An aspartate sits on a helix of our target, a SWIM-type domain-containing protein from Percomorphaceae, where it hydrogen-bonds to the backbone of a 74-residue minibinder. Next to it lies a patch of leucines and isoleucines, bordered by polar and charged side chains.

The target sequence: MRSFLPAVAEQLFRDIQKTYQETSQIPNDLLIALKFVFGSCALQALDLVDQHSVTCLTSPSGRKAFQVTGGSGRLYTCFLSCHYCPCPAFAYSVLRRNEGLVCKHILAVYLSRAMAATQQEIVSDQQMSLLLSGTMDP

The starting binder: PPPPTLGRRAEHLIDLNDFRWILADAAQGGTAATDYFRKHHHSHASASELIAEGRRRIPELERELAEDERRMNQ

Folding the sequences together gives this model.
Amino acid sequence: MRSFLPAVAEQLFRDIQKTYQETSQIPNDLLIALKFVFGSCALQALDLVDQHSVTCLTSPSGRKAFQVTGGSGRLYTCFLSCHYCPCPAFAYSVLRRNEGLVCKHILAVYLSRAMAATQQEIVSDQQMSLLLSGTMDP
Amino acid sequence: PPPPTLGRRAEHLIDLNDFRWILADAAQGGTAATDYFRKHHHSHASASELIAEGRRRIPELERELAEDERRMNQ
């Protein structure tokens, strides 16, 4: 699987995963490191994780999508396989300005996966195809 | 009372780390920490204002983090 993140970010998530699996906590130095790597969106993503906002949708074909509930209650379907979120911050900060590595929604997906804290839902392959087309109501 | 959230812990830790760096750097005559803080927080505060804020905030943040740790261990 190709990576859309620099090596320091990938190592940070591996460290979080390992430590969280062992202790059920993220140590202080790794929380500080998230801010240095991802800037201001680190705190916003941690709030989404605190609110249990990330759901992993899996279909029988093995395809995955991640739905994140934003602060306004709006649902964003994110795809890690192609490094995409439909939110305005992703379009502006990541795609247009190339300043951010991620938006808060994608970062929350990476964090929730590292912590094994995603909600889980199985959807049909038909429902997954609708999500990939960009139209699916919760 | 409920345990502290990750977001709350992270915010306090980041602030404490930033202010400790500001005070340590300033004590050695450096400006790197205040320059970094002003740039990354879009702050117009002077270096002396940031140092004064750090002196005030560090003991507050230390108390908050100690309380958070006690709640996590209950």
């Amino acid at each position: 699987m190709r990576s859309f993140l620099p090596a320091v970010a990938e190592q940070l998530f591996r460290d979080i995963q390992k430590t969280y699996q062992e202790t059920s906590q993220i140590p202080n130095d790794l929380l500080i490191a998230l801010k240095f790597v991802f800037g201001s969106c680190a705190l916003q993503a941690l709030d989404l994780v605190d609110q249990h906002s990330v759901t992993c949708l899996t279909s029988p074909s093995g395809r995955k999508a991640f739905q994140v509930t934003g602060g306004s209650g709006r649902l964003y379907t994110c795809f890690l396989s192609c490094h995409y979120c439909p939110c305005p911050a992703f379009a502006y900060s990541v795609l247009r300005r190339n300043e951010g590595l991620v938006c808060k929604h994608i970062l929350a997906v990476y964090l929730s996966r590292a912590m094994a804290a995603t909600q889980q839902e199985i959807v049909s392959d038909q429902q997954m195809s609708l999500l990939l087309s960009g139209t699916m109501d919760p | 009372p409920p345990p502290p959230t990750l977001g709350r812990r992270a915010e306090h830790l980041i602030d404490l780390n930033d202010f400790r760096w500001i005070l340590a750097d300033a004590a050695q005559g450096g400006t790197a920490a205040t320059d970094y803080f002003r740039k990354h927080h879009h702050s117009h505060a002077s270096a002396s204002e940031l140092i004064a804020e750090g002196r005030r905030r560090i003991p507050e943040l230390e108390r908050e983090l100690a309380e958070d740790e006690r709640r996590m261990n209950q």

The binder's first helix lies across this patch, with T5, L6 and G7 gathered around that aspartate, target D50. All structures and binding effects here are computed, and would take experiments to confirm.

Binder E11, on the first helix, only grazes target L43. In the model, does E11R tighten or loosen the complex? It tightens it, and this mutant becomes the running best. The arginine rests against L43 and forms a salt bridge with target D47, so the gain probably comes from replacing a like charge with an opposite one.

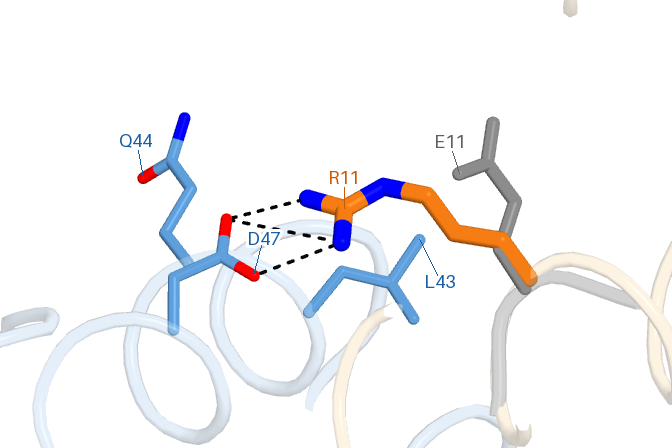
E11R near target L43, Q44 and D47, with the old side chain in gray, the new one in orange and target residues in blue. Each close-up shows one of several predicted models, with close polar atoms joined by dashes; the description keeps to bonds found in a majority of the models.

On the binder's third helix, M72 lies against target Q25 and makes a backbone hydrogen bond to it. Is M72I likely to hurt the interaction? No, predicted binding stays about the same, and the running best is unchanged. Isoleucine still touches Q25, which seems to be enough, although the hydrogen bond goes and binder A10 loses contact with target L31.

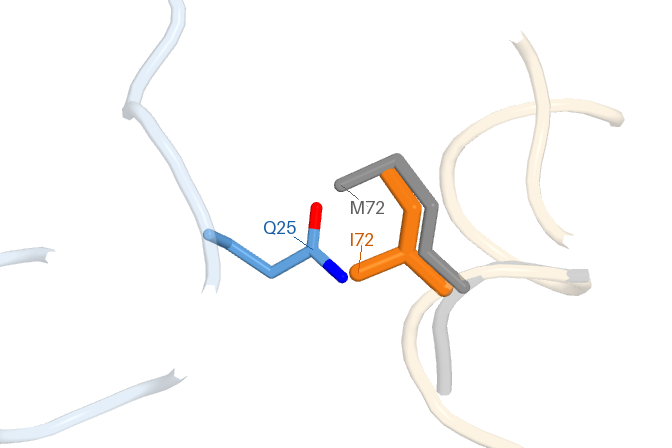
M72I beside target Q25.

Binder L6 nestles among target I26, L46 and M115. Should L6A count as a downgrade from the running best? Yes, it is a predicted downgrade. The backbone hydrogen bond to target D50 survives, but the hydrophobic contacts disappear, presumably because alanine is too short to reach them.

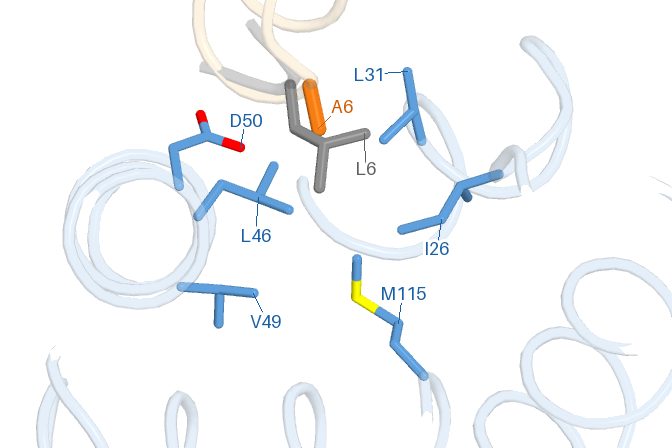
L6A with target I26, L46, D50 and M115.

Binder R11 touches target L43 and pairs with D47. What happens to affinity with R11I? Predicted affinity falls. Isoleucine keeps the L43 contact but cannot form the salt bridge, which suggests that the charge matters. Nearby, binder L13 gains contact with target I32, while binder A10 loses target L31.

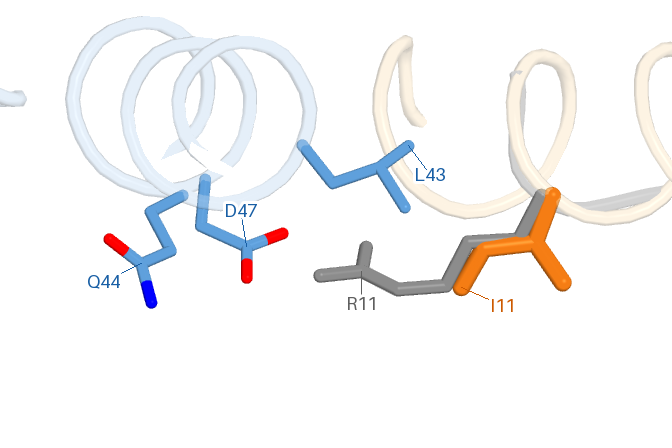
R11I with target L43, Q44 and D47.

Is the interaction likely to be reinforced by R11P, which replaces the same arginine beside target L43 and D47? No, it is likely to be badly undermined. The model cannot place this mutant reliably, so there are no contacts to interpret. Proline lacks both the charge and a backbone amide hydrogen, and it may distort the helix.

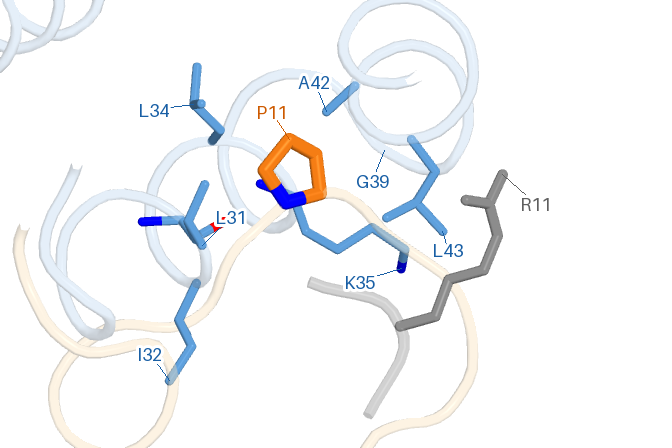
R11P laid onto the earlier design's pose, with target L31, I32, K35 and L43.

Binder L13 leans on target N28 and L31. Is L13A bad news for binding? No, the prediction is very good news, and E11R+L13A becomes the running best. Alanine touches target N28 and I32, and the neighboring binder I14 now reaches I32 too. A smaller side chain plausibly lets the helix settle more snugly against the target.

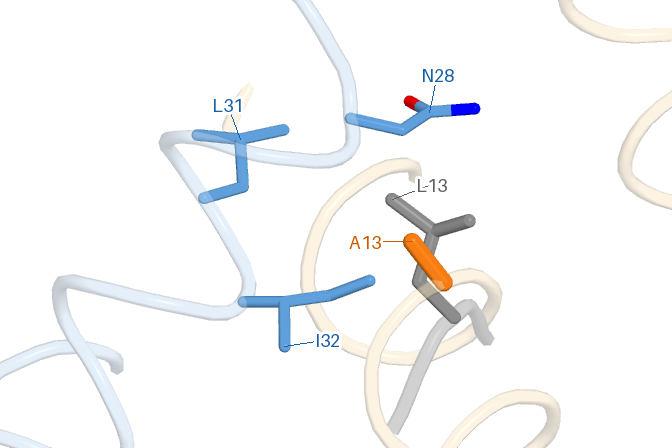
L13A facing target N28, L31 and I32.

Back at binder L6, with its contacts to target I26, L46 and M115, does L6K tighten or loosen the modelled complex? It loosens it. Lysine keeps M115 and the backbone bond to target D50 but gives up I26 and L46. Its charged tip is probably a poor match for this greasy pocket.

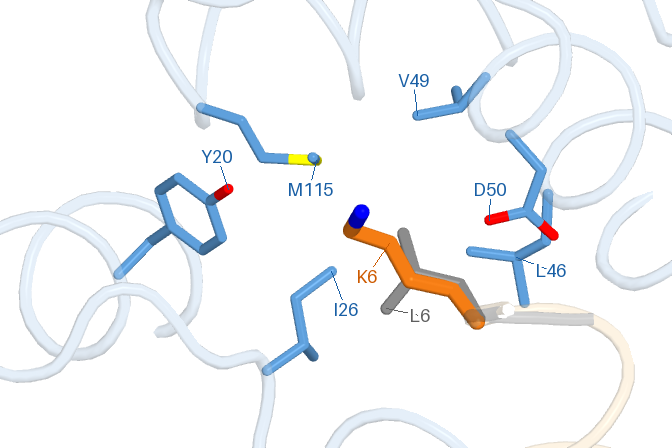
L6K with target I26, L46, D50 and M115.

Binder A10 sits against target L31. Is A10W likely to hurt the interaction? Yes, it is expected to hurt a great deal. Tryptophan hydrogen-bonds to the L31 backbone and spreads over target L31, K35, A42, L43 and L46, while binder L6 adds contacts with target V49 and D50. These gains don't explain the result, though so large a ring may force the helix into a less favorable seat.

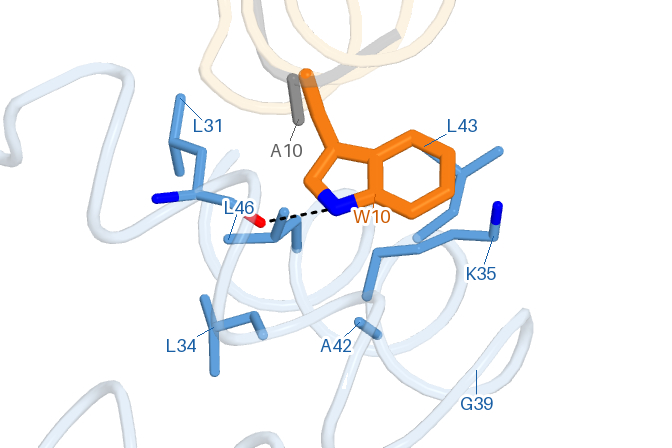
A10W among target L31, K35, A42, L43 and L46.

Binder A13 meets target N28 and I32. Is the A13K mutant a step down from the running best? Yes, a long step down in the predictions. No trustworthy arrangement of the complex emerges, perhaps because a long, charged side chain cannot fit where the helices come close.

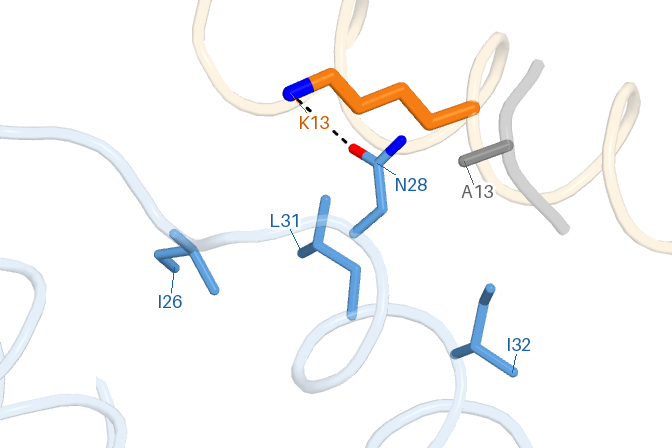
A13K with target I26, N28, L31 and I32.

On the binder's second helix, H41 just brushes target K35. How does affinity respond to H41R? Computed affinity holds steady, and the substitution is not carried forward. The arginine finds no lasting partner on the target, so this position seems to contribute little with either residue.

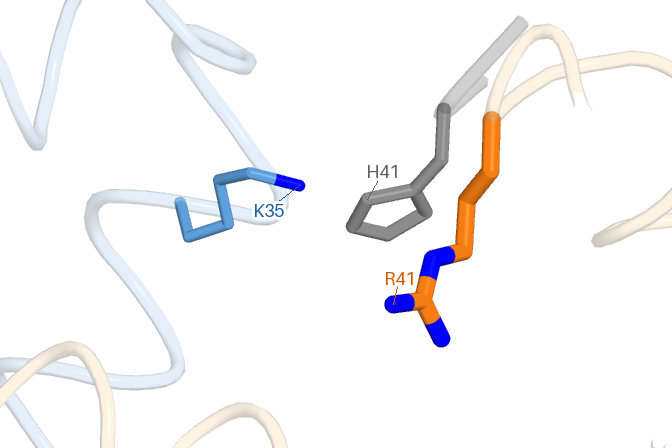
H41R and target K35.

Its neighbor, binder H40, has no consistent contact with the target. Is H40D likely to reinforce the interaction? Yes, the model has it reinforced, making E11R+L13A+H40D the running best. The aspartate forms a salt bridge with target K35, and binder W21 comes into contact with target F36. The charge pair probably gives the second helix an anchor and steadies this end of the interface.

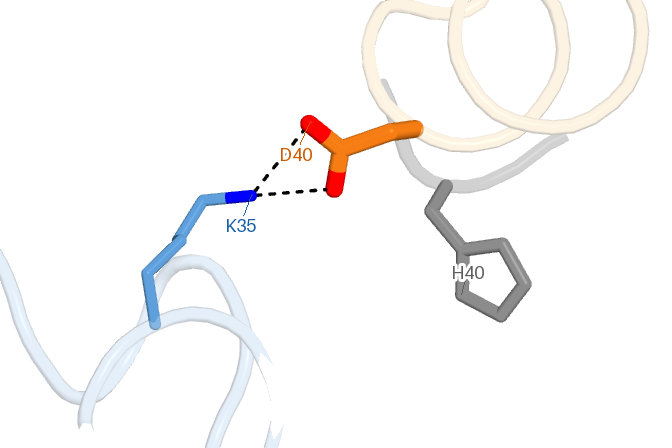
H40D and target K35.

Is A13Y, at the binder alanine that touches target N28 and I32, bad news for binding? Yes, it is predicted to be very bad news. Tyrosine keeps those contacts and adds a hydrogen bond to target D29, but binder W21 and Y36 both lose target F36. Extra bulk here may lever a distant part of the interface apart.

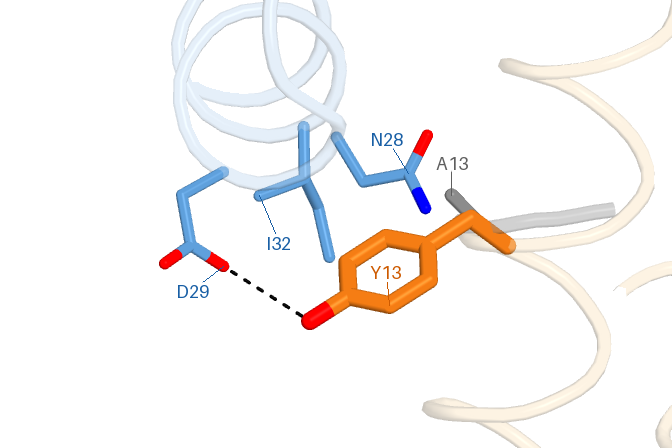
A13Y with target N28, D29 and I32.

A13M puts a flexible, nonpolar side chain in the same spot by target N28 and I32. Does the modelled complex tighten or loosen? It loosens considerably. Methionine still meets both residues, but binder W21 again parts from target F36. Since leucine, lysine, tyrosine and methionine all fare much worse than alanine, size looks like the common problem.

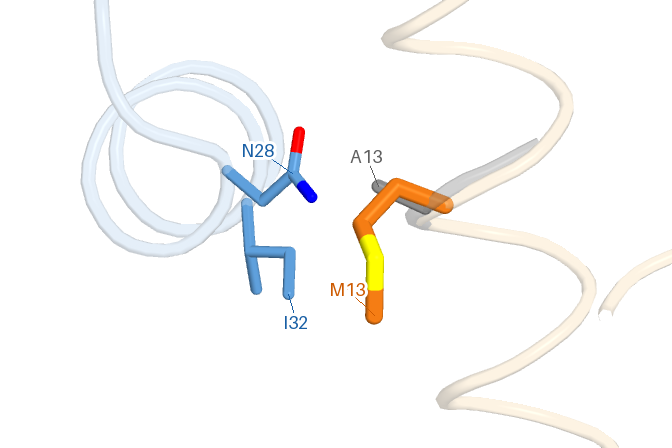
A13M with target N28 and I32.

Binder R11 still spans target L43 and D47. Would R11W be expected to harm the interaction? Yes, it likely would. Tryptophan lies against L43 but offers D47 no charge. As with isoleucine, hydrophobic contact apparently cannot make up for the salt bridge.

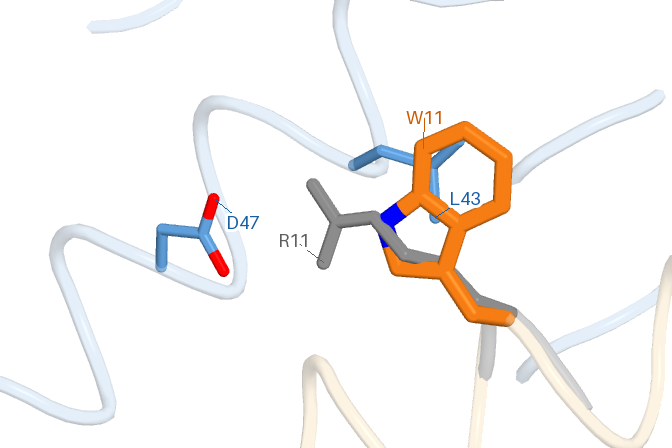
R11W with target L43 and D47.

In the running best, binder I14 contacts target I32 and K35. Should I14M be considered a downgrade? Yes, according to the model. Methionine holds on to K35 but loses I32, and binder W21 and Y36 come away from target F36. The compact, branched isoleucine may set the spacing of the helices better than a flexible chain does.

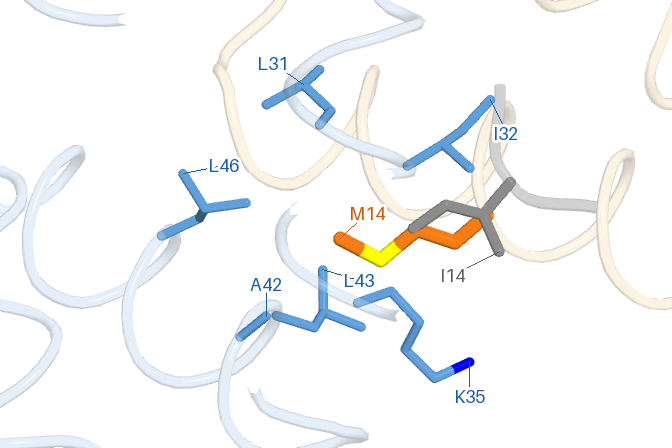
I14M with target L31, I32, K35 and L43.

Binder R9 hydrogen-bonds to target N28 and the backbone of I26, and lies along L31. What becomes of affinity with R9F? Predicted affinity drops sharply. The ring touches N28 and L31, while binder I14 gains target L31 and binder A13 loses target I32. Phenylalanine's side chain cannot replace the hydrogen bonds, which is the likeliest cause.

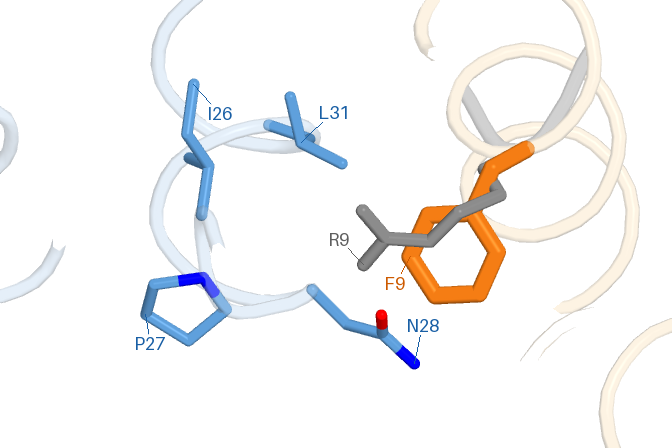
R9F with target I26, P27, N28 and L31.

Might L6R, replacing the binder leucine held by target I26, L46 and M115, strengthen the interaction? No, it is predicted to weaken it greatly. Arginine retains I26, M115 and the backbone bond to target D50, and even adds a salt bridge to D50, but it loses L46. The cost of putting a charge in a hydrophobic pocket probably outweighs the new pairing.

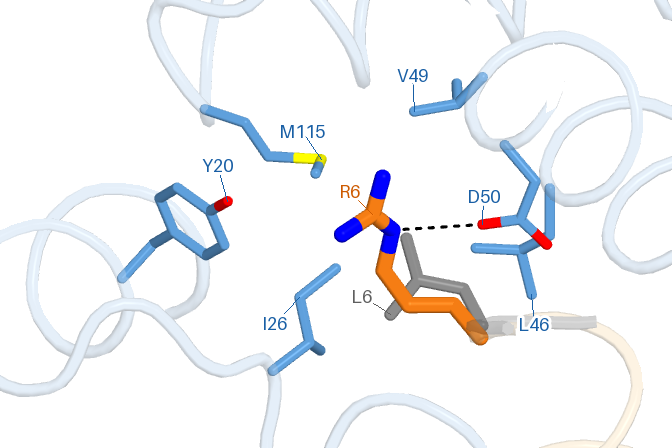
L6R with target I26, L46, D50 and M115.

Binder M72 rests on target Q25. Does M72G spell trouble for binding? Yes, predicted binding is weaker. Glycine hardly reaches Q25 and may also fray the end of the helix. Given that isoleucine is tolerated, this position seems to need some bulk more than it needs methionine itself.

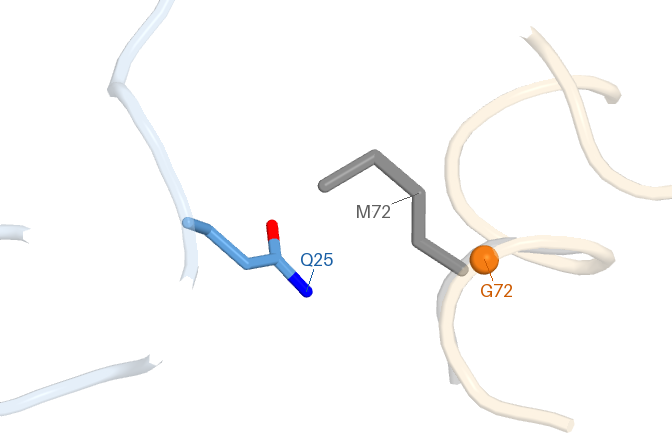
M72G beside target Q25.

Binder L65, also on the third helix, makes only glancing contact with target N28. Does L65F make the computed complex tighter or looser? It makes it looser. Phenylalanine sits more fully against N28, so the contacts don't account for the loss. A large nonpolar ring may simply suit this polar edge poorly.

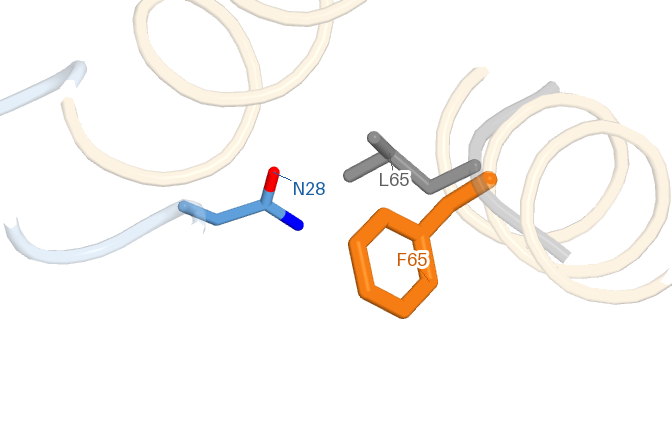
L65F beside target N28.

The best design overall is E11R+L13A+H40D, which is predicted to bind far better than the start and has a confidently modelled interface.

Its sequence: PPPPTLGRRARHAIDLNDFRWILADAAQGGTAATDYFRKDHHSHASASELIAEGRRRIPELERELAEDERRMNQ

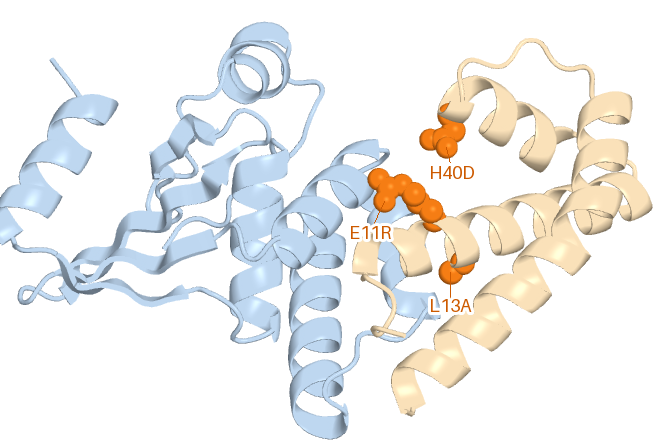
The whole final complex, with the target in pale blue, the binder in pale orange and the side chains of E11R+L13A+H40D as orange spheres.

Against this target, the predictions favor a binder whose first helix carries most of the interface. That helix begins with backbone hydrogen bonds to target D50 and a leucine at position 6 to fill the pocket of target I26, L46 and M115. Arginine at 9 supplies hydrogen bonds to target I26 and N28, alanines at 10 and 13 appear to allow a close approach, and isoleucine at 14 meets target I32 and K35.

Around that core, the model prefers complementary charges, with binder R11 opposite target D47 and binder D40 opposite target K35. Binder W21 and Y36 rest against target F36, though neither is varied directly, and either methionine or isoleucine serves at binder position 72.

The changes to avoid in the binder are a charged or shortened side chain at 6, loss of the hydrogen bonds at 9, bulk at 10 or 13, and loss of the positive charge at 11, above all to proline. Methionine at 14, phenylalanine at 65 and glycine at 72 are also disfavored. Extra contacts alone do not assure better predicted binding, and where the helices meet most closely, the smallest side chain tried does best.